# Mutating a minibinder against a Nocardia DUF1902 protein

The target is a DUF1902 domain-containing protein from Nocardia.

Target sequence: MDDIDRHVQLSAIRVQWSAPDRTFVASTDQYPGITYQDESSLAAMSGLVETIHHRIDAGGTGAA

Starting minibinder: SSMIQQLIKIAEEIHKTVAKKLPGLSKRETDETALQIFQLSVKLAYKFKEQKDLSFEEKAKIIQDTIKKKFDVDLSDELTEKLLKTILNN

Computed backbone of the complex, before any changes:
Amino acid sequence: MDDIDRHVQLSAIRVQWSAPDRTFVASTDQYPGITYQDESSLAAMSGLVETIHHRIDAGGTGAA
Amino acid sequence: SSMIQQLIKIAEEIHKTVAKKLPGLSKRETDETALQIFQLSVKLAYKFKEQKDLSFEEKAKIIQDTIKKKFDVDLSDELTEKLLKTILNN
């Protein structure tokens, strides 16, 4: 379980268009409180991954 | 993280391929289609980690054929091989 992921997470990330925001919203069931938005679907996905990675690194030391 | 960075760069190249090969799609449709192609290709490559019966070239061909059939997009040999190497070597 290293790395935030196993690449399998990439294939399971949901990326959905939000018409009100005119952006793609990325989310995953593995971290349901975390989302990331971007005008690019790929950037939404990669931004979600980076956000999760930072959250895990910070969470390893306690509360945020 | 290095694997994920490599996969993200491959996804960028897939996006360029879709934009070029399917120029009738809107910007949003191109983004959606490119991501779907990337995610299916990654999923297939993971299944192939367990299949020792297939050569590297056969695995690449199956991915390319699947994507061509479903999306009408021709993934290049170089891009497909890069994706496979990234996943199979980790």
């Amino acid at each position: 379980m290293d790395d935030i992921d196993r690449h399998v997470q990439l294939s399971a990330i949901r990326v959905q268009w939000s018409a009100p925001d005119r952006t793609f919203v990325a989310s995953t069931d593995q971290y349901p409180g975390i989302t990331y938005q971007d005008e690019s679907s790929l950037a939404a996905m990669s931004g979600l991954v980076e956000t999760i990675h930072h959250r895990i690194d910070a969470g390893g030391t306690g509360a945020a | 993280s290095s694997m994920i960075q490599q996969l993200i760069k491959i996804a960028e190249e897939i996006h360029k391929t879709v934009a070029k090969k399917l120029p009738g799609l809107s910007k949003r449709e191109t983004d959606e289609t490119a991501l779907q192609i990337f995610q299916l290709s990654v999923k297939l490559a993971y299944k192939f980690k367990e299949q020792k019966d297939l050569s590297f070239e056969e695995k690449a061909k199956i991915i390319q054929d699947t994507i061509k059939k479903k999306f009408d997009v021709d993934l290049s040999d170089e891009l497909t091989e890069k994706l496979l190497k990234t996943i199979l070597n980790n």

Every structure and every effect on binding described here is computed rather than measured.

## Around the target's Leu10 and Ser11

The first candidate carries F38H. On the binder's second helix, Phe38 rests against the target's Leu10 and Met45. The mutation is predicted to render the binder far less potent at binding, so the starting design remains the running best. The variant cannot be placed on the target with confidence. A smaller, more polar ring probably suits these hydrophobic neighbours poorly.

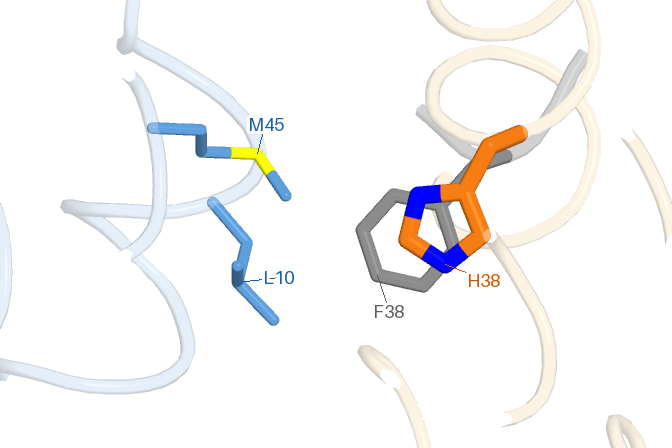
F38H beside the target's Leu10 and Met45, with the old side chain in gray, the new one in orange and target residues in blue. Each close-up shows one of several predicted models, with close polar atoms joined by dashes; some don't hold up in repeat predictions, and the text doesn't count them.

Next come I4M and V42T. Ile4, on the binder's first helix, touches the target's Val49, while Val42, on the second, grazes its Ser11. The pair is a predicted loss for binding and is dropped. Met4 reaches the target's Leu10 as well as Val49, and Thr42 only brushes Leu10. Methionine's flexibility or threonine's polarity could be responsible, but their effects cannot be separated.

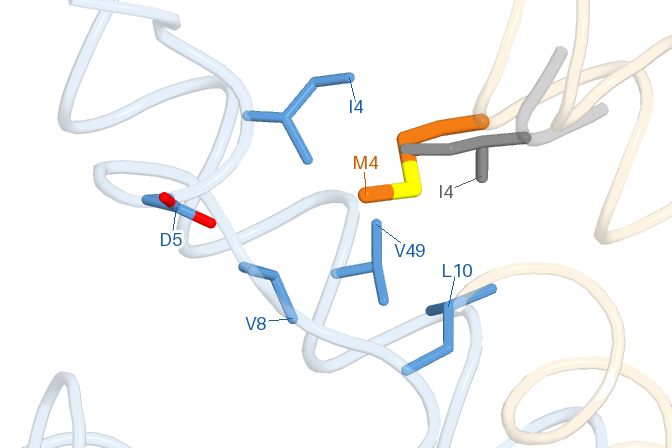
I4M with the target's Ile4, Asp5, Val8, Leu10 and Val49.

L7V shortens a first-helix side chain that leans on the target's Leu10. Once it is introduced, the modelled interaction weakens, so Leu7 stays. Valine still reaches Leu10, leaving the contacts no clear explanation to offer, though its lower preference for helices may matter.

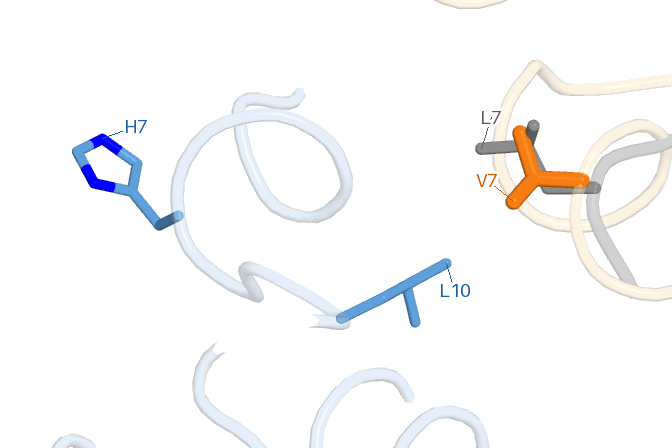
L7V near the target's His7 and Leu10.

R28S and F38S both alter the second helix, where Arg28 lies against the target's Trp17 and Phe24, and Phe38 against its Leu10 and Met45. This variant is expected to bind much less tightly than the running best and is set aside. No reliable binding arrangement emerges. Serine probably leaves both hydrophobic patches uncovered, and the earlier histidine result suggests that losing Phe38 could be enough.

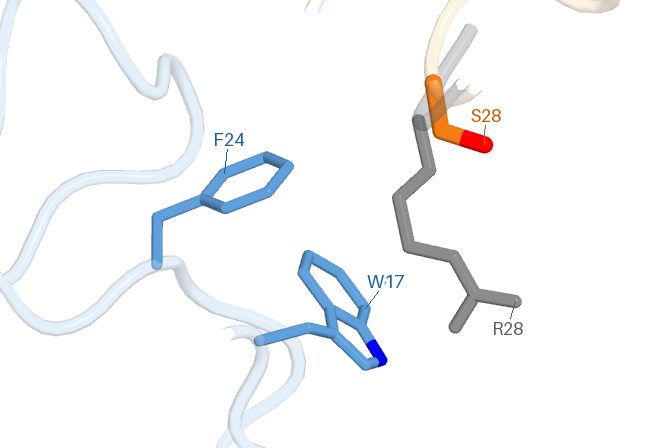
R28S beside the target's Trp17 and Phe24.

Another second-helix candidate combines Q39V and Y46M. Gln39 hydrogen-bonds to the backbone of the target's Leu10 and Ile13 and touches its Ser11, while Tyr46 has no lasting target contact. The variant shows reduced predicted binding and is not kept. Val39 still meets Ser11, and Met46 finds no steady partner. Valine's side chain cannot hydrogen-bond, so the lost backbone bonds are the likely cost, although Y46M may contribute.

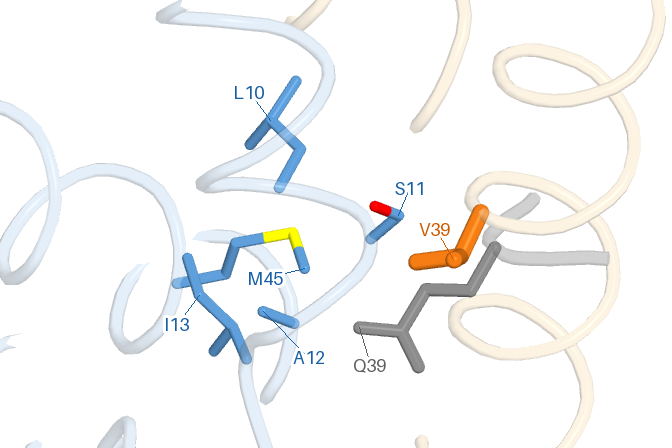
Q39V with the target's Leu10, Ser11, Ala12, Ile13 and Met45.

## The target's Leu42 helix and a binder loop

E12L replaces a first-helix glutamate that sits against the target's Leu42. In the prediction, it renders the binder about as potent at binding as before, and Glu12 stays. Leu12 touches the same residue, which suggests that glutamate's carbon stem already supplies what this spot needs.

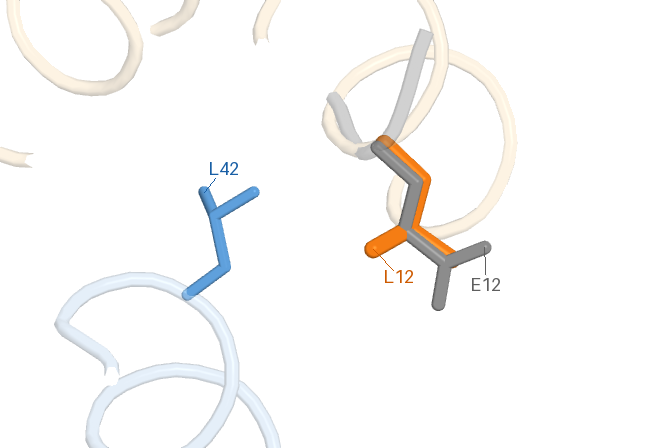
E12L next to the target's Leu42.

I8L and L35I swap isomers on the first and second helices. Ile8 contacts the target's Leu42 and Ser46, and Leu35 its Val15 and Met45. The pair is a computed gain for binding and joins the running best. Leu8 keeps Ser46 but eases off Leu42. Ile35 retains its partners and adds the target's Ser41, while the binder's Gln39 now reaches Met45. Moving the side-chain branches plausibly improves the fit, though neither mutation can be credited alone.

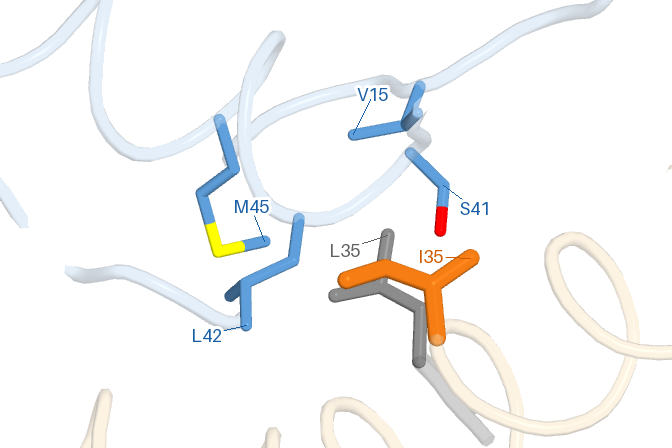
L35I among the target's Val15, Ser41, Leu42 and Met45.

Q51E puts a negative charge in a binder loop, where Gln51 has no regular contact with the target. With it in place, the modelled interaction persists essentially unaltered, and the mutation is left out. Glu51 also stays clear of the target, presumably too distant to matter.

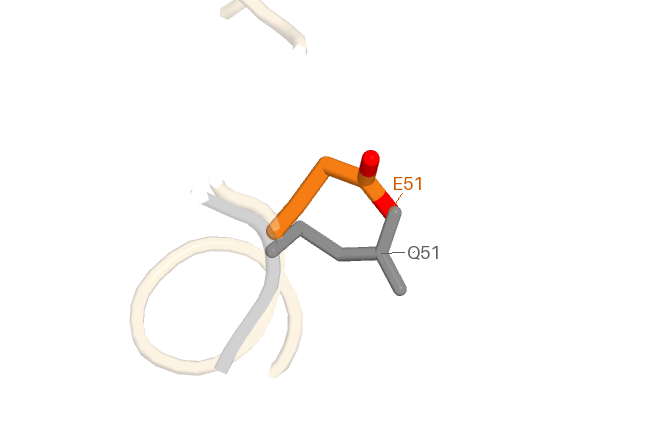
Q51E, with no target residue close enough to be drawn.

E12K and K43S come together. In the running best, Glu12 only skims the target's Leu42, and Lys43, on the second helix, skims its Ser11. The variant is predicted to bind about as tightly as the running best, which stays unchanged. Lys12 settles more fully against Leu42, while Ser43 remains at the fringe of Ser11. Neither position appears to depend much on charge.

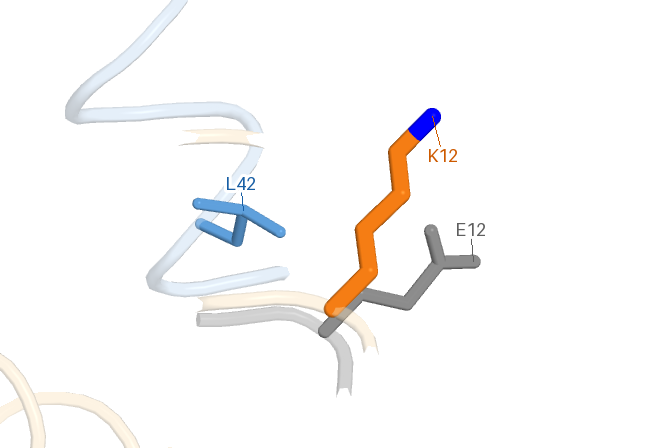
E12K next to the target's Leu42.

A11G removes a first-helix methyl group that presses on the target's Leu42. The variant shows improved computed binding and becomes the running best. Gly11 hardly reaches Leu42, but the binder's Ile35 now does. The binder's Asp31 also settles against the target's Ser41, and its Gln5 hydrogen-bonds to the target's Glu50. Glycine usually destabilizes helices, but here the freed space may let the surfaces sit closer.

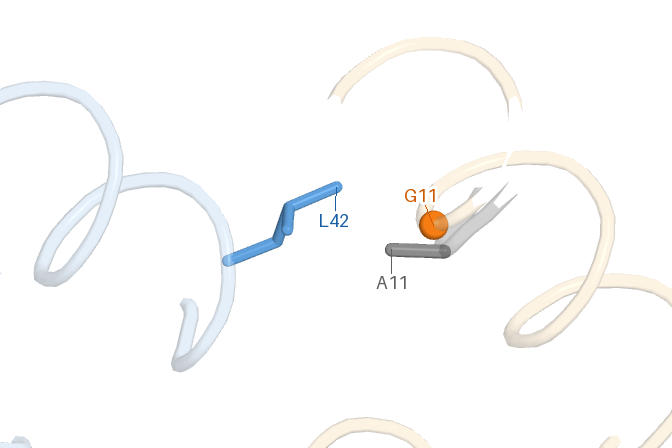
A11G beside the target's Leu42.

## The target's Trp17, Phe24 and interface loops

R28Y is paired with N90R. The binder's Arg28 now rests on the target's Trp17, while its C-terminal Asn90 has no steady partner. Together they are predicted to render the binder far less potent at binding, and both are discarded. Tyr28 touches Trp17 and Phe24, and Arg90 stays free. The Gln5 bond to the target's Glu50 disappears, as does Gln39's contact with its Ser11. A rigid ring may shift the binder's seating, though this pair does not isolate that effect.

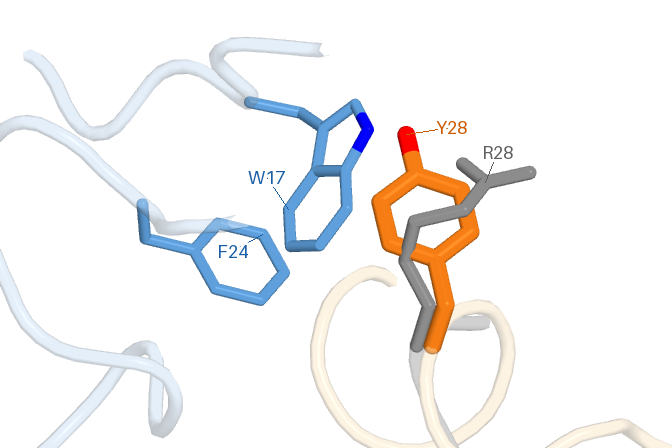
R28Y with the target's Trp17 and Phe24.

R28F alone replaces the same arginine against the target's Trp17. It is a large predicted loss for binding, so Arg28 stays. Phe28 meets both Trp17 and Phe24, so the contacts do not explain the drop. An aromatic ring may simply have an awkward shape for this site, which would fit the tyrosine result too.

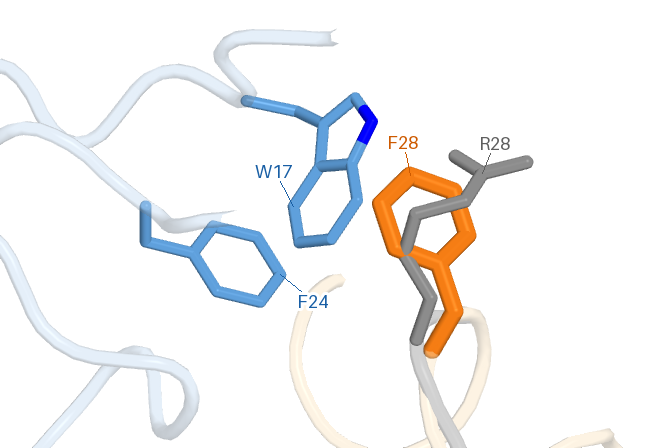
R28F with the target's Trp17 and Phe24.

The next candidate carries I4T and Q39M. The binder's Ile4 now touches the target's Asp5, Leu10 and Val49. Gln39 bonds to the target backbone at Leu10 and Ile13 and lies against Ser11 and Met45. Once both mutations are introduced, the modelled interaction weakens, and neither is kept. Thr4 gains a hydrogen bond to Asp5 but gives up Val49. Met39 keeps the packing without the backbone bonds. That echoes Q39V and points to glutamine's amide, though each case includes a second mutation.

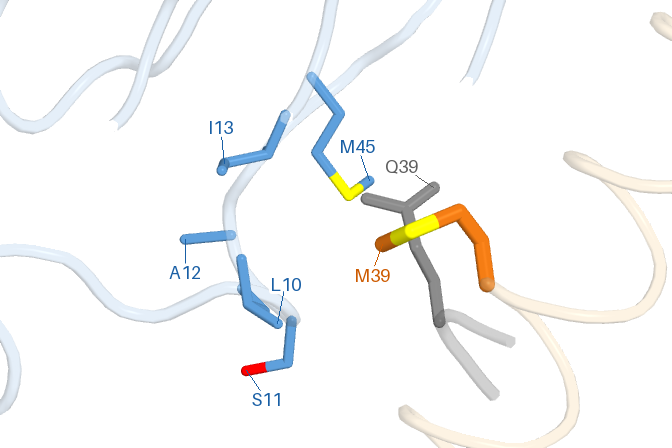
Q39M with the target's Leu10, Ser11, Ala12, Ile13 and Met45.

E12Q and R28L remove the charges from binder residues touching the target's Leu42 and Trp17, respectively. This variant is expected to bind about as tightly as the running best and is not adopted. Gln12 keeps Leu42, Leu28 spans Trp17 and Phe24, and Gln5 loses its bond to the target's Glu50. Leucine may stand in for arginine's aliphatic stem, suggesting that a positive charge is not essential here.

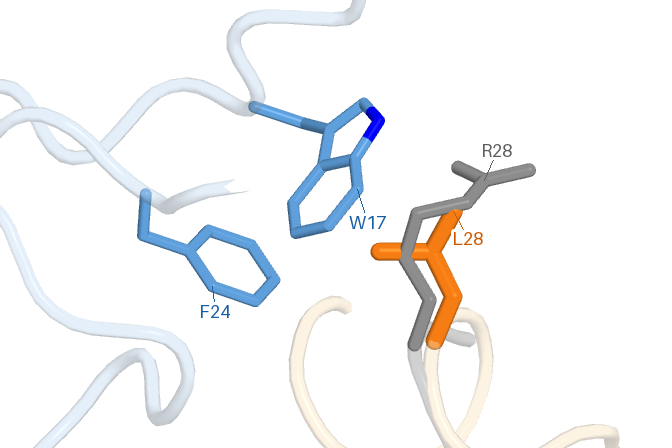
R28L with the target's Trp17 and Phe24.

R28Q and N90E again change the arginine on the target's Trp17 and the binder's free C-terminal residue. The variant shows reduced predicted binding and is dropped. Gln28 still touches Trp17 and Glu90 finds no stable partner, so the contacts give no clear cause. Glutamine's shorter nonpolar stem or the pair's shift toward negative charge could be involved.

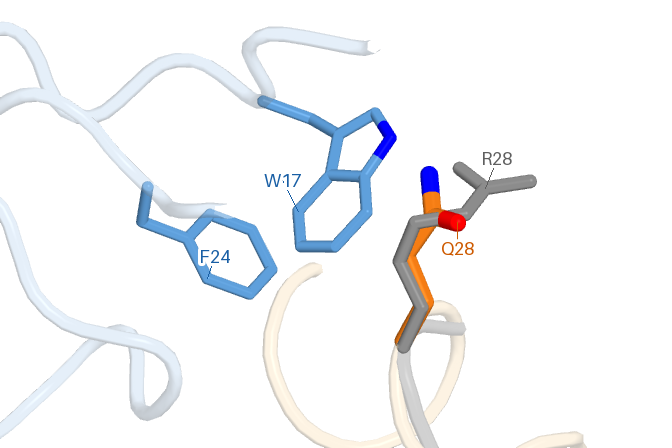
R28Q with the target's Trp17 and Phe24.

D31N and V42Q place amides on the second helix. Asp31 lies against the target's Phe24 and Ser41, with hydrogen bonds to Ser41 involving each partner's backbone. Val42 only grazes the target's Ser11. The pair is a predicted gain for binding and is carried forward. Asn31 keeps those interactions, bonds further to Ser41 and reaches the target's Ser40. The binder's Gln42 and Lys43 rest on Ser11, its Tyr46 meets the target's Gln9, and its Ile4 meets the target's Ile4. Closer engagement of these loops probably outweighs the lost contacts of Gln5 and Leu8 with the target's Glu50 and Met45, but each mutation's share is unknown.

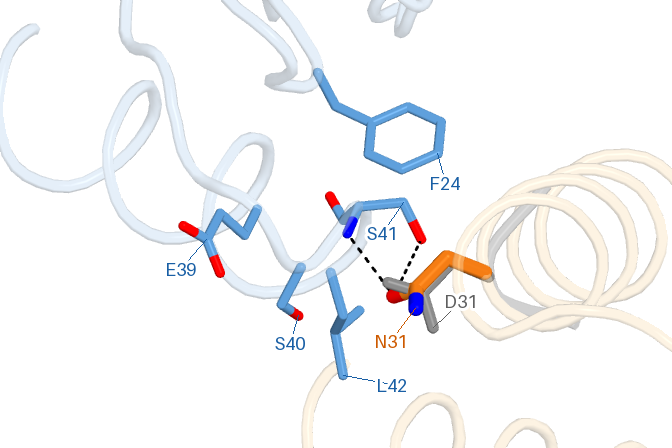
D31N with the target's Phe24, Glu39, Ser40, Ser41 and Leu42.

## The whole interface

The best design overall carries I8L, A11G, D31N, L35I and V42Q. It is predicted to bind far better than the start, with a confidently modelled interface.

Final sequence: SSMIQQLLKIGEEIHKTVAKKLPGLSKRETNETAIQIFQLSQKLAYKFKEQKDLSFEEKAKIIQDTIKKKFDVDLSDELTEKLLKTILNN

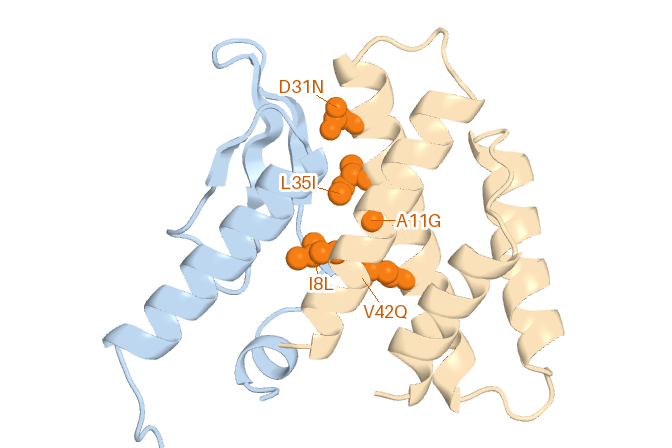
The final complex, with the target in pale blue, the binder in pale orange and side chains that differ from the start as orange spheres.

The predictions favor a hydrophobic face over the target's Leu10, Val15, Leu42, Met45 and Val49, supplied by the binder's Ile4, Leu7, Leu8, Ile35 and Phe38. Glycine is preferred to alanine at binder position 11. Around that face, they favor amides: Gln39 to bond with the target backbone at Leu10 and Ile13, and Asn31 with Gln42, tested only together, to meet its Ser41 and Ser11.

At binder position 28, beside the target's Trp17 and Phe24, they favor arginine and appear to tolerate leucine. Binder position 12 accepts varied chemistry. The changes to avoid are an aromatic ring at 28, a smaller polar residue at 38, valine at 7 and, probably, any side chain at 39 that gives up the backbone hydrogen bonds.